# Fitting an antibody to a DUF2187 protein

A tyrosine on a loop of the target, a DUF2187 domain-containing protein from Bacillales, sits between the heavy and light chains of an antibody Fv. Nothing here has been tested at the bench: all structures and binding outcomes are model predictions.

Target sequence: MLVKAKDFKAGMIIELEMMASYHASKNKVTKVVEIEEDVFYSEGDKEVMVDFIDYETKKGGVIILNPLQDYILVNG

Starting Fv: VH: QVQLKQSGPGLVAPSQSLSITCTVSGFSLSSLTVSWVRQPPGKGLEWLGVIQTDGTRYYNSALKSRLTISKDNSKSQVFLKMNSLQSEDTARYYCASAEGDDTELAYWGQGTSVTVSA VL: DVLMTQSPLSLPVSLGDQASISCRSSQSLVDSDGYTDLEWYLQKPGQSPKLLIYKASNRASGVPNRFSGSGSGTDFTLKISRVEAEDLGVYYCFQYFTFNPTFGGGTKLEIK

The predicted pose of the binder on its target:
């Protein structure tokens, strides 16, 4: 099931395509993350701030996404 | 070789905004990951955030609400903006870039000294 | 957050001594590719930091072979076989394994 970043809610489990770490762009992997807070979105915003936790490691992060981009909702 | 040159204000009033520009030469910005790091006077280094080659950004969790990192590949420029500055934000601010896929902070700008005072 | 603990905070040496600087992470820094996401930097007085070691043990370009990095998992060491005056300054370790990368607190290498 697909969900747009603007519609992310706390507790959703999302597949993100991310670098394995912060290093250079070559090694993207699919990471499963839990959304920590509801995304705040106002119509016309070009980006949303997403608080997430890596499902495997339980380490949190903050990523900036396009609000209209679709993502795979794992637990929906 | 990648070169990073920084510009921006040195003195900022409390609760105002900081803007710093990092200009990249010697390599295409569209192929570089660029990070921002700061260092308060006499203290250690603190990572602020990163913008990756595809424009994906990650921010320091403690500063996320005040921080914006952006870039313009056509101008070879990366931008740091911070809002609501306080005295604790007094620091030297650096941009730094990866070298290939093996390093994260291989090349550093000269730093921009920012003082927040009334 | 991953805590990076450096020791000692200050390391007084005589020129020509061997120096050893420790960095410990609160979790393993080995990424999905099998590399260790740890770098070492030297910041000389009045200068920007300079990369010395990447992926825990690889010397960056132009770094003398008297510098060596080692370590496994959570314990890392930077060694300088014979300290020279140009080696004085503050050494930082840095992890970029997590989405909130962190530096160690620094180790100042200074003359006894």
């Amino acid at each position: 099931m697909l969900v747009k970043a603007k519609d992310f809610k706390a507790g959703m489990i999302i597949e993100l395509e991310m670098m394995a770490s912060y290093h250079a762009s070559k090694n993207k992997v699919t990471k499963v993350v839990e959304i920590e807070e509801d995304v705040f979105y106002s119509e016309g915003d070009k980006e949303v701030m997403v608080d997430f936790i890596d499902y495997e490691t339980k380490k949190g992060g903050v990523i900036i996404l396009n609000p209209l981009q679709d993502y795979i909702l794992v637990n929906g | 070789q990648v070169q990073l040159k920084q510009s921006g204000p040195g003195l900022v009033a409390p609760s105002q905004s900081l803007s710093i520009t990092c200009t990249v030469s010697g390599f295409s910005l569209s192929s570089l990951t660029v990070s921002w790091v700061r260092q308060p006077p006499g203290k250690g280094l603190e990572w602020l955030g990163v913008i990756q080659t595809d424009g994906t950004r990650y921010y320091n969790s403690a500063l996320k609400s005040r921080l914006t990192i952006s870039k313009d590949n056509s101008k070879s420029q990366v931008f740091l903006k911070m809002n609501s500055l306080q005295s604790e934000d007094t620091a030297r601010y650096y941009c730094a870039s990866a070298e290939g896929d093996d390093t994260e902070l291989a090349y550093w700008g000269q730093g921009t000294s920012v003082t927040v005072s009334a | 957050d991953v805590l990076m603990t450096q020791s000692p905070l200050s390391l007084p040496v005589s020129l020509g001594d061997q120096a050893s600087i420790s960095c410990r992470s609160s979790q393993s820094l080995v990424d999905s590719d099998g590399y260790t996401d740890l770098e070492w930097y030297l910041q000389k007085p009045g200068q920007s930091p300079k990369l010395l070691i990447y992926k825990a043990s690889n010397r960056a370009s132009g770094v003398p072979n008297r510098f060596s990095g080692s370590g496994s998992g959570t314990d890392f060491t930077l060694k300088i076989s014979r300290v020279e005056a140009e080696d004085l300054g503050v050494y930082y370790c840095f992890q970029y394994f997590t989405f909130n990368p962190t530096f160690g607190g620094g180790t100042k290498l200074e003359i006894k």

Residues are numbered sequentially along each chain, not by an antibody scheme. The tyrosine is target Y22, initially surrounded by heavy-chain W47, V50 and Y58 and light-chain F99 and P101. Nearby, heavy-chain CDR-H2 forms backbone hydrogen bonds with a target strand at V62 and I64. Each variant is compared with the parent sequence, the best design up to that point.

## The tyrosine loop and its neighbouring strand

What do heavy-chain T56R and light-chain D31F together do to binding? They are predicted to reduce it. In the parent, T56 in CDR-H2 packs against target I63, and D31 in CDR-L1 hydrogen-bonds to target H23. Phenylalanine cannot make that bond, and arginine adds length and charge beside a hydrophobic residue. The variant has no reliable docked structure, so neither explanation can be checked.

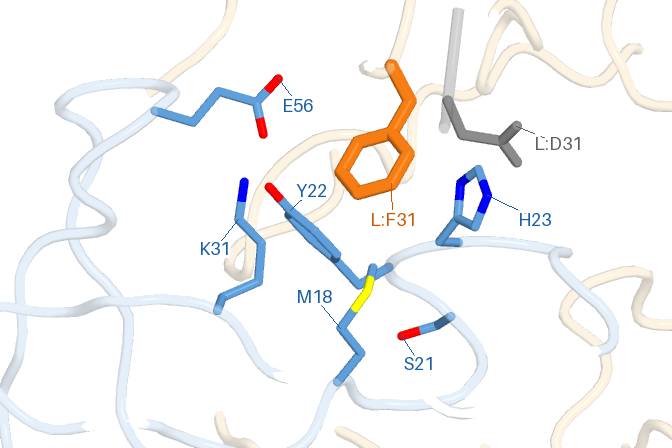
Light-chain D31F near target Y22 and H23, with the old side chain gray, the new one orange and target residues blue. Each close-up shows one of several predicted models, with close polar atoms joined by dashes; the text counts only contacts that most of the models share.

Do heavy-chain R57K and D101E leave binding better or worse? Far better, by prediction. K57 keeps arginine's salt bridge to target E47 and its contacts with I64. In CDR-H3, the longer E101 trades a salt bridge with target K26 for hydrogen bonds to H23 and S25. Light-chain D31 also gains a salt bridge to target K59, against which light-chain F97 and F99 now pack. The fit seems to improve broadly, though neither substitution can be credited alone. Both are carried forward.

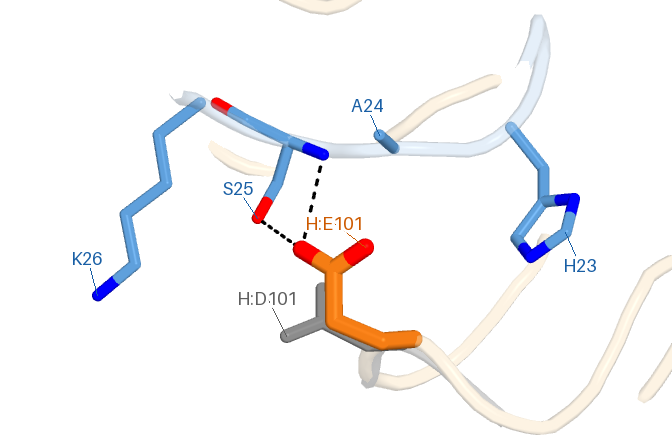
Heavy-chain D101E beside target H23, A24, S25 and K26, with the old binder laid onto the new pose.

Where does a variant with heavy-chain Y58H and light-chain T98S land relative to the parent? Below it in predicted binding. Y58 in CDR-H2 covers target M18, Y22, F52 and I63, whereas histidine reaches only Y22 and I63. In CDR-L3, T98 only grazes the target and S98 packs against K59. A smaller, more polar ring on a hydrophobic patch is the likelier cause.

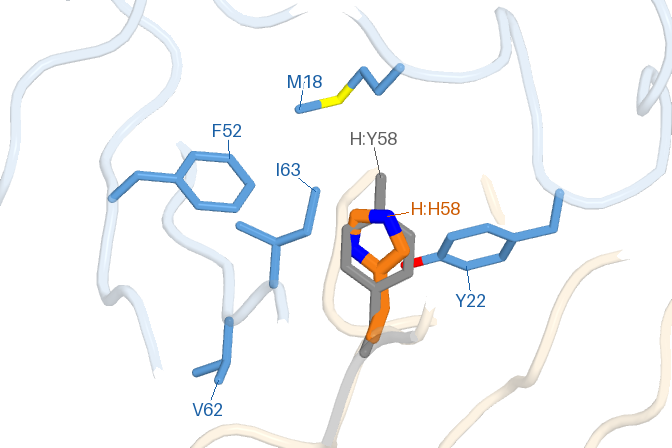
Heavy-chain Y58H among target M18, Y22, F52 and I63.

How would binding shift with light-chain F99Y? It is expected to weaken. This CDR-L3 ring keeps its packing on target M18, Y22, F52, K59 and G60, and tyrosine adds hydrogen bonds to target D54 and Y22. However, the backbone bond to target G60 disappears, as does light-chain D31's salt bridge to K59. In this setting, accommodating the hydroxyl may pull the loop out of position.

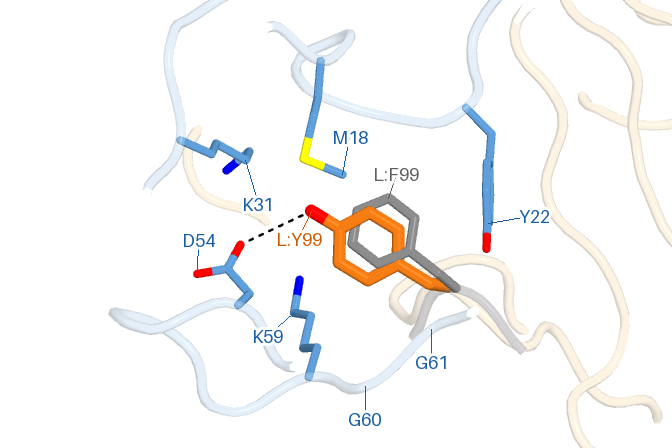
Light-chain F99Y near target M18, Y22, D54, K59 and G60.

## The polar rim

Do heavy-chain S31A, D54Y and E104I, with light-chain T98W, weaken binding? Yes, severely, in the model. Heavy-chain S31 has no steady contact, but D54 pairs with target K28, and E104 packs on Y22 and hydrogen-bonds to H23. Removing both carboxylates while adding bulk at light-chain 98 plausibly disrupts the fit. No dependable pose emerges to separate the causes.

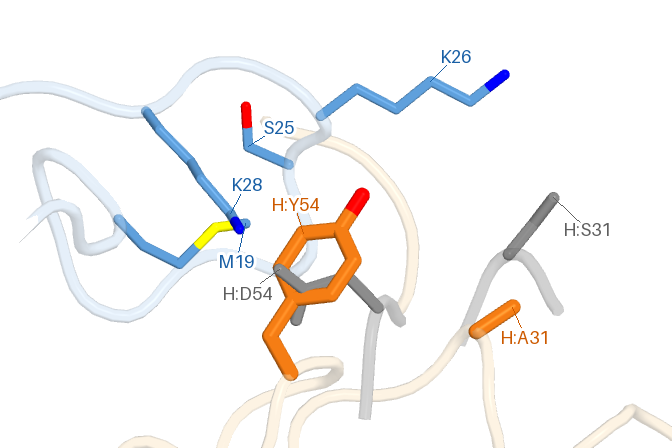
Heavy-chain D54Y and S31A near target M19, S25, K26 and K28.

Will heavy-chain T103K and light-chain D31E let the antibody engage more strongly? No, predicted binding is about the same. T103 in CDR-H3 only brushes target H23, and lysine makes no steady contact. Glutamate preserves the salt bridge to target K59, suggesting that either acid serves at light-chain 31. The parent sequence stays.

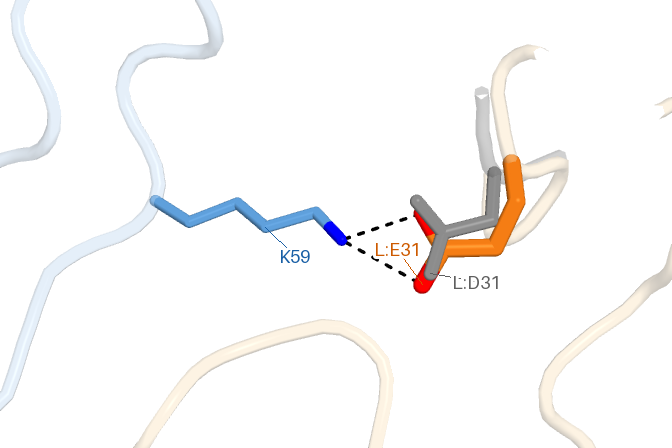
Light-chain D31E beside target K59.

## CDR-H2 and the contacts around it

What is the consequence of heavy-chain T56Q? Enhanced binding is predicted. Glutamine retains threonine's packing on target I63 and adds a hydrogen bond to the backbone of I64, probably because its longer side chain brings an amide within reach. Heavy-chain T103 gains a backbone bond to target H23, while E101 loses its bonds to S25, which thus appear dispensable. Q56 joins the parent sequence.

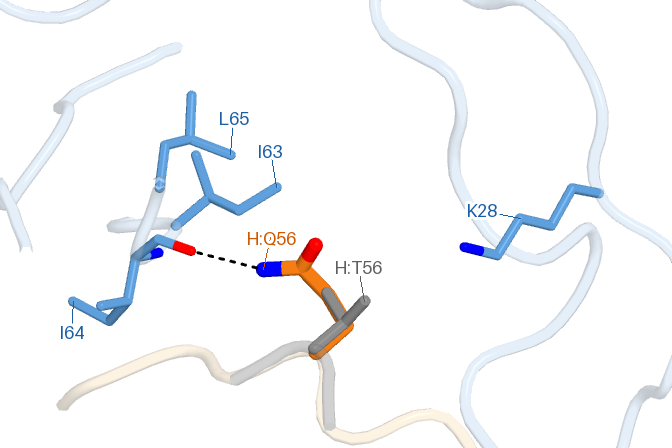
Heavy-chain T56Q beside target I63, I64 and L65.

Is binding better or worse with heavy-chain Q56M and Y59I plus light-chain F97E and T98W? Much worse, as computed. M56 shifts to target M18, giving up I63 and the bond to I64, while I59 keeps tyrosine's contacts with V62 and I64. Light-chain E97 forms a salt bridge to target K59 and W98 packs there, but light-chain D31 loses its own bridge. The new pairing may merely replace the old, leaving other losses uncompensated.

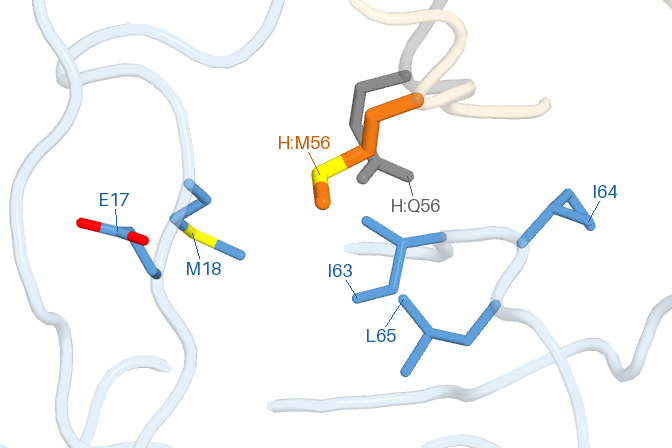
Heavy-chain Q56M near target M18, I63 and I64.

Where do heavy-chain K57V, A98N and G100M with light-chain F99M place the design? Far below the parent in predicted binding, with no trustworthy pose. Valine cannot keep K57's salt bridge to target E47, and methionine lacks the ring that F99 lays against target M18, Y22 and F52. Heavy-chain A98 and G100 lie just beside target H23, where larger residues might crowd the loop. Any of these could contribute.

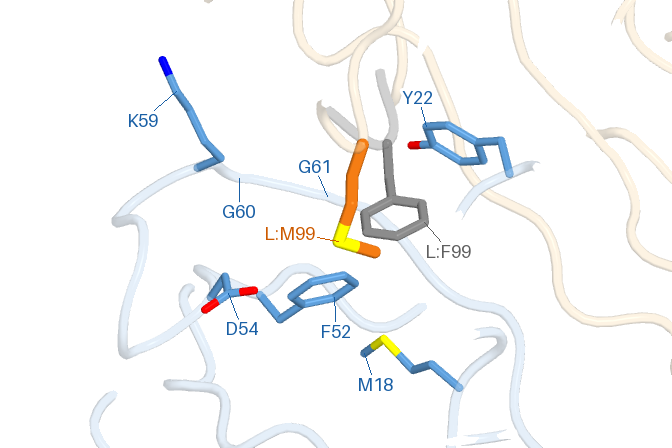
Light-chain F99M among target M18, Y22, F52 and G60.

How would heavy-chain D54W shift binding? It is expected to weaken sharply. Aspartate packs on target M19 and forms a salt bridge with K28; tryptophan only rests against K28. Heavy-chain K64 also loses its bridge to target E37. This single substitution suggests that a large hydrophobic ring is a poor replacement for a compact acid facing a lysine.

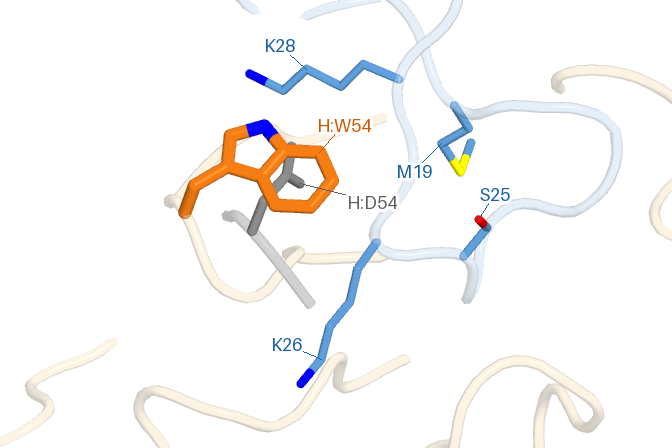
Heavy-chain D54W near target M19 and K28.

Does combining heavy-chain D54T and Y58R weaken binding? Yes, greatly, according to the model. T54 is neutral and scarcely reaches target K28. R58 hydrogen-bonds to the backbone of target M19 and touches Y22, but abandons M18, F52 and I63. Losing both a charge pair and hydrophobic cover probably outweighs the new contacts.

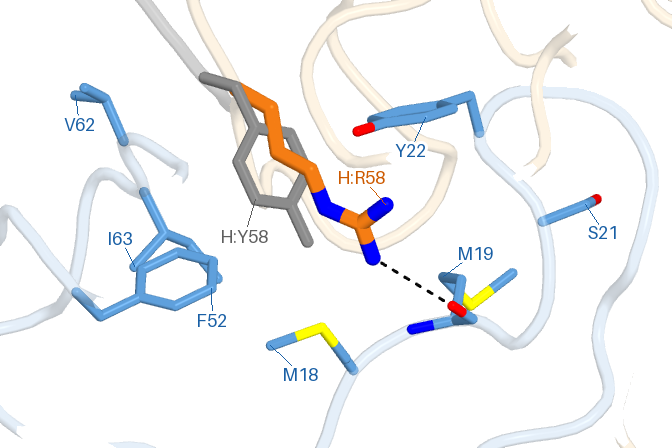
Heavy-chain Y58R among target M18, M19, Y22, F52 and I63.

Will heavy-chain Q56K give stronger engagement? No, predicted binding is far weaker. Lysine still packs on target I63 but loses the bond to I64. Across the interface, light-chain D31 and F99 lose their hold on target K59, and F99 its backbone bond to G60. Threonine also lacks the I64 bond, so the size of the drop hints that positive charge here disturbs the whole pose.

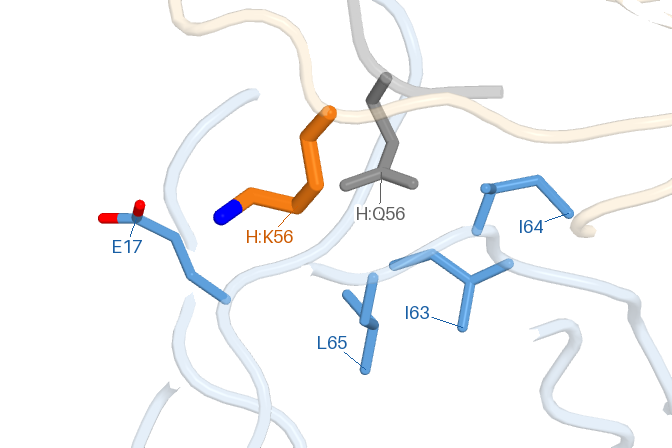
Heavy-chain Q56K beside target I63, I64 and L65.

## CDR-L3 and the target's lysine-glycine stretch

What do heavy-chain T103L and light-chain F99Y do together? They are predicted to enhance binding. L103 gives up threonine's backbone bond to target H23 and has no steady contact. Y99 keeps phenylalanine's packing and its backbone bond to target G60, while adding contact with S21 and a hydrogen bond to the backbone of A20.

F99Y alone lost the G60 bond in an earlier parent, so its effect appears to depend on context. Heavy-chain L103 or the inherited Q56 may help it settle, but the contacts do not show how. Both substitutions are kept.

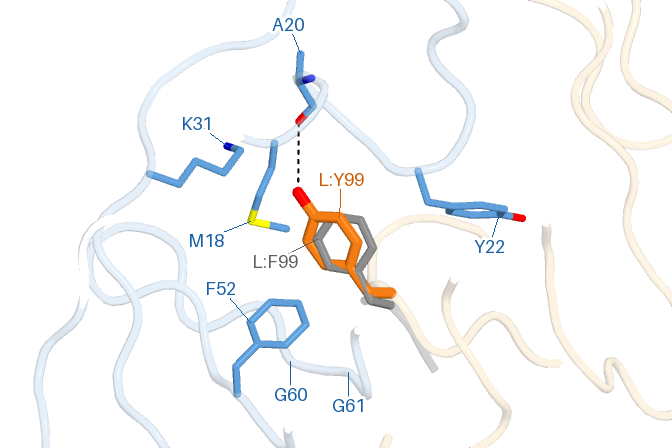
Light-chain F99Y near target M18, A20, Y22, F52 and G60.

Does light-chain F97W leave binding better or worse? Neither; the prediction is about equal. Both rings pack on target K59, and both residues hydrogen-bond to it through the backbone. The larger ring finds no new partner, and light-chain Y99 loses touch with target S21. The parent is unchanged.

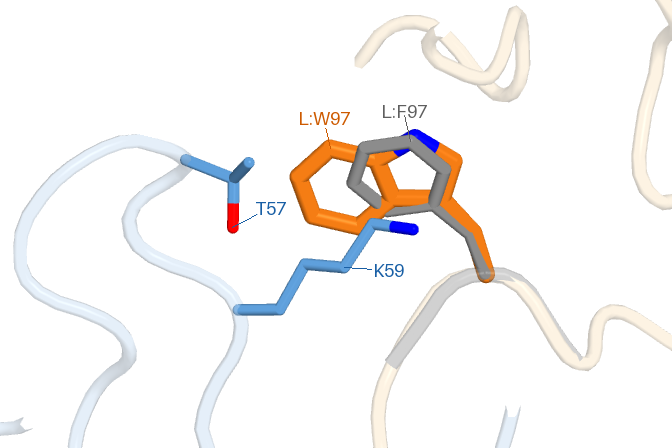
Light-chain F97W beside target T57 and K59.

Where does a variant with light-chain Y96G, F97W, T98D and N100R land? Above the parent in predicted binding. N100 only grazes target G60, whereas R100 lies along G60 and G61, hydrogen-bonds to the G61 backbone and forms a salt bridge with E36. W97 extends its packing to target K58, and D98 packs on K59. G96 surrenders tyrosine's packing on target Y22 and H23, but light-chain F94 now meets Y22.

Arginine's reach and charge offer a plausible explanation, though its contribution is not isolated. All four substitutions are carried forward.

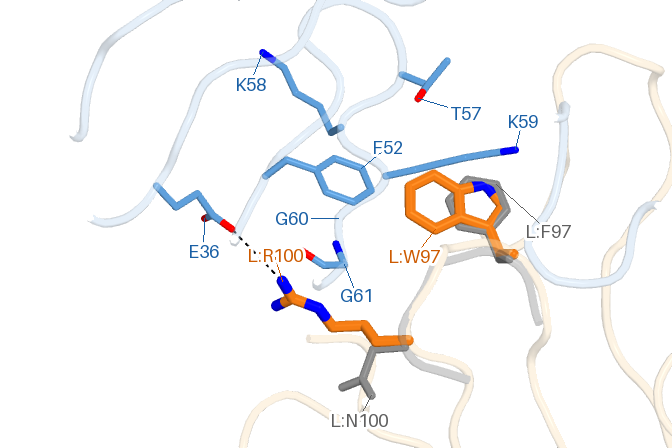
Light-chain N100R and F97W near target E36, K58, K59, G60 and G61.

How would binding shift with heavy-chain Y58W and light-chain R100T? It is expected to weaken greatly. W58 keeps tyrosine's packing on target M18, F52 and I63 and adds Y22. The short, neutral T100 loses the salt bridge to target E36 and the hydrogen bond to G61. That loss is the more visible explanation, although the bulkier tryptophan may also cost something. The parent stays.

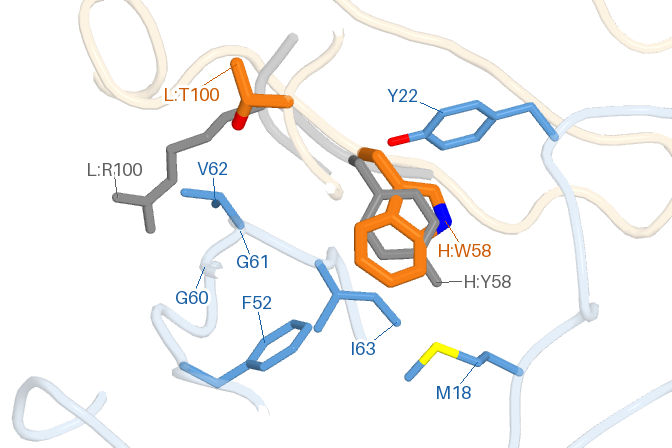
Heavy-chain Y58W and light-chain R100T near target M18, Y22, F52, G61 and I63.

## The interface as a whole

The best design carries heavy-chain T56Q, R57K, D101E and T103L, and light-chain Y96G, F97W, T98D, F99Y and N100R. It is predicted to bind far better than the starting Fv, with a confidently modelled interface.

Final Fv: VH: QVQLKQSGPGLVAPSQSLSITCTVSGFSLSSLTVSWVRQPPGKGLEWLGVIQTDGQKYYNSALKSRLTISKDNSKSQVFLKMNSLQSEDTARYYCASAEGEDLELAYWGQGTSVTVSA VL: DVLMTQSPLSLPVSLGDQASISCRSSQSLVDSDGYTDLEWYLQKPGQSPKLLIYKASNRASGVPNRFSGSGSGTDFTLKISRVEAEDLGVYYCFQGWDYRPTFGGGTKLEIK

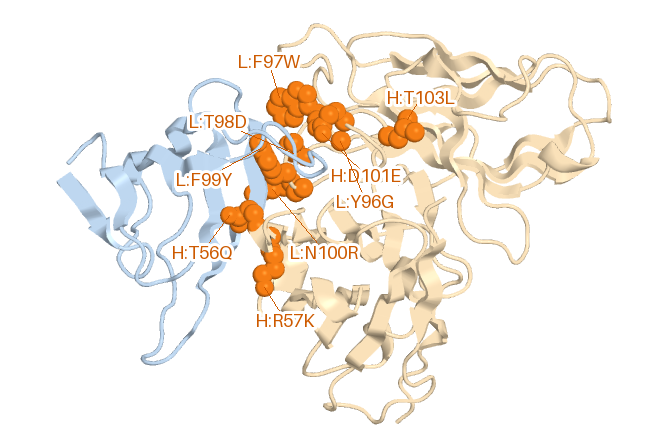
The final complex, with the target pale blue, the binder pale orange and side chains that differ from the start as orange spheres.

The predictions favor aromatic cover over target M18, Y22, F52 and I63, supplied by tyrosine at heavy-chain 58 and phenylalanine or, depending on context, tyrosine at light-chain 99. Along the target strand, they favor backbone bonds from light-chain 99 to G60 and from heavy-chain 59 and 57 to V62 and I64, reinforced by a neutral glutamine at heavy-chain 56.

Around this core, the favored designs match charges: heavy-chain D54 with target K28, heavy-chain K57 with E47, heavy-chain K64 with E37 and D51, an acid at light-chain 31 with K59, and light-chain R100 with E36. Heavy-chain E101 and E104 offer polar partners to the Y22 loop, and light-chain 97 accepts phenylalanine or tryptophan.

The predictions argue against positive charge at heavy-chain 56 and against removing the acid at heavy-chain 54. With less certainty, since these changes came with others, they also disfavor histidine or arginine at heavy-chain 58, tryptophan at light-chain 98, and giving up the arginine at light-chain 100.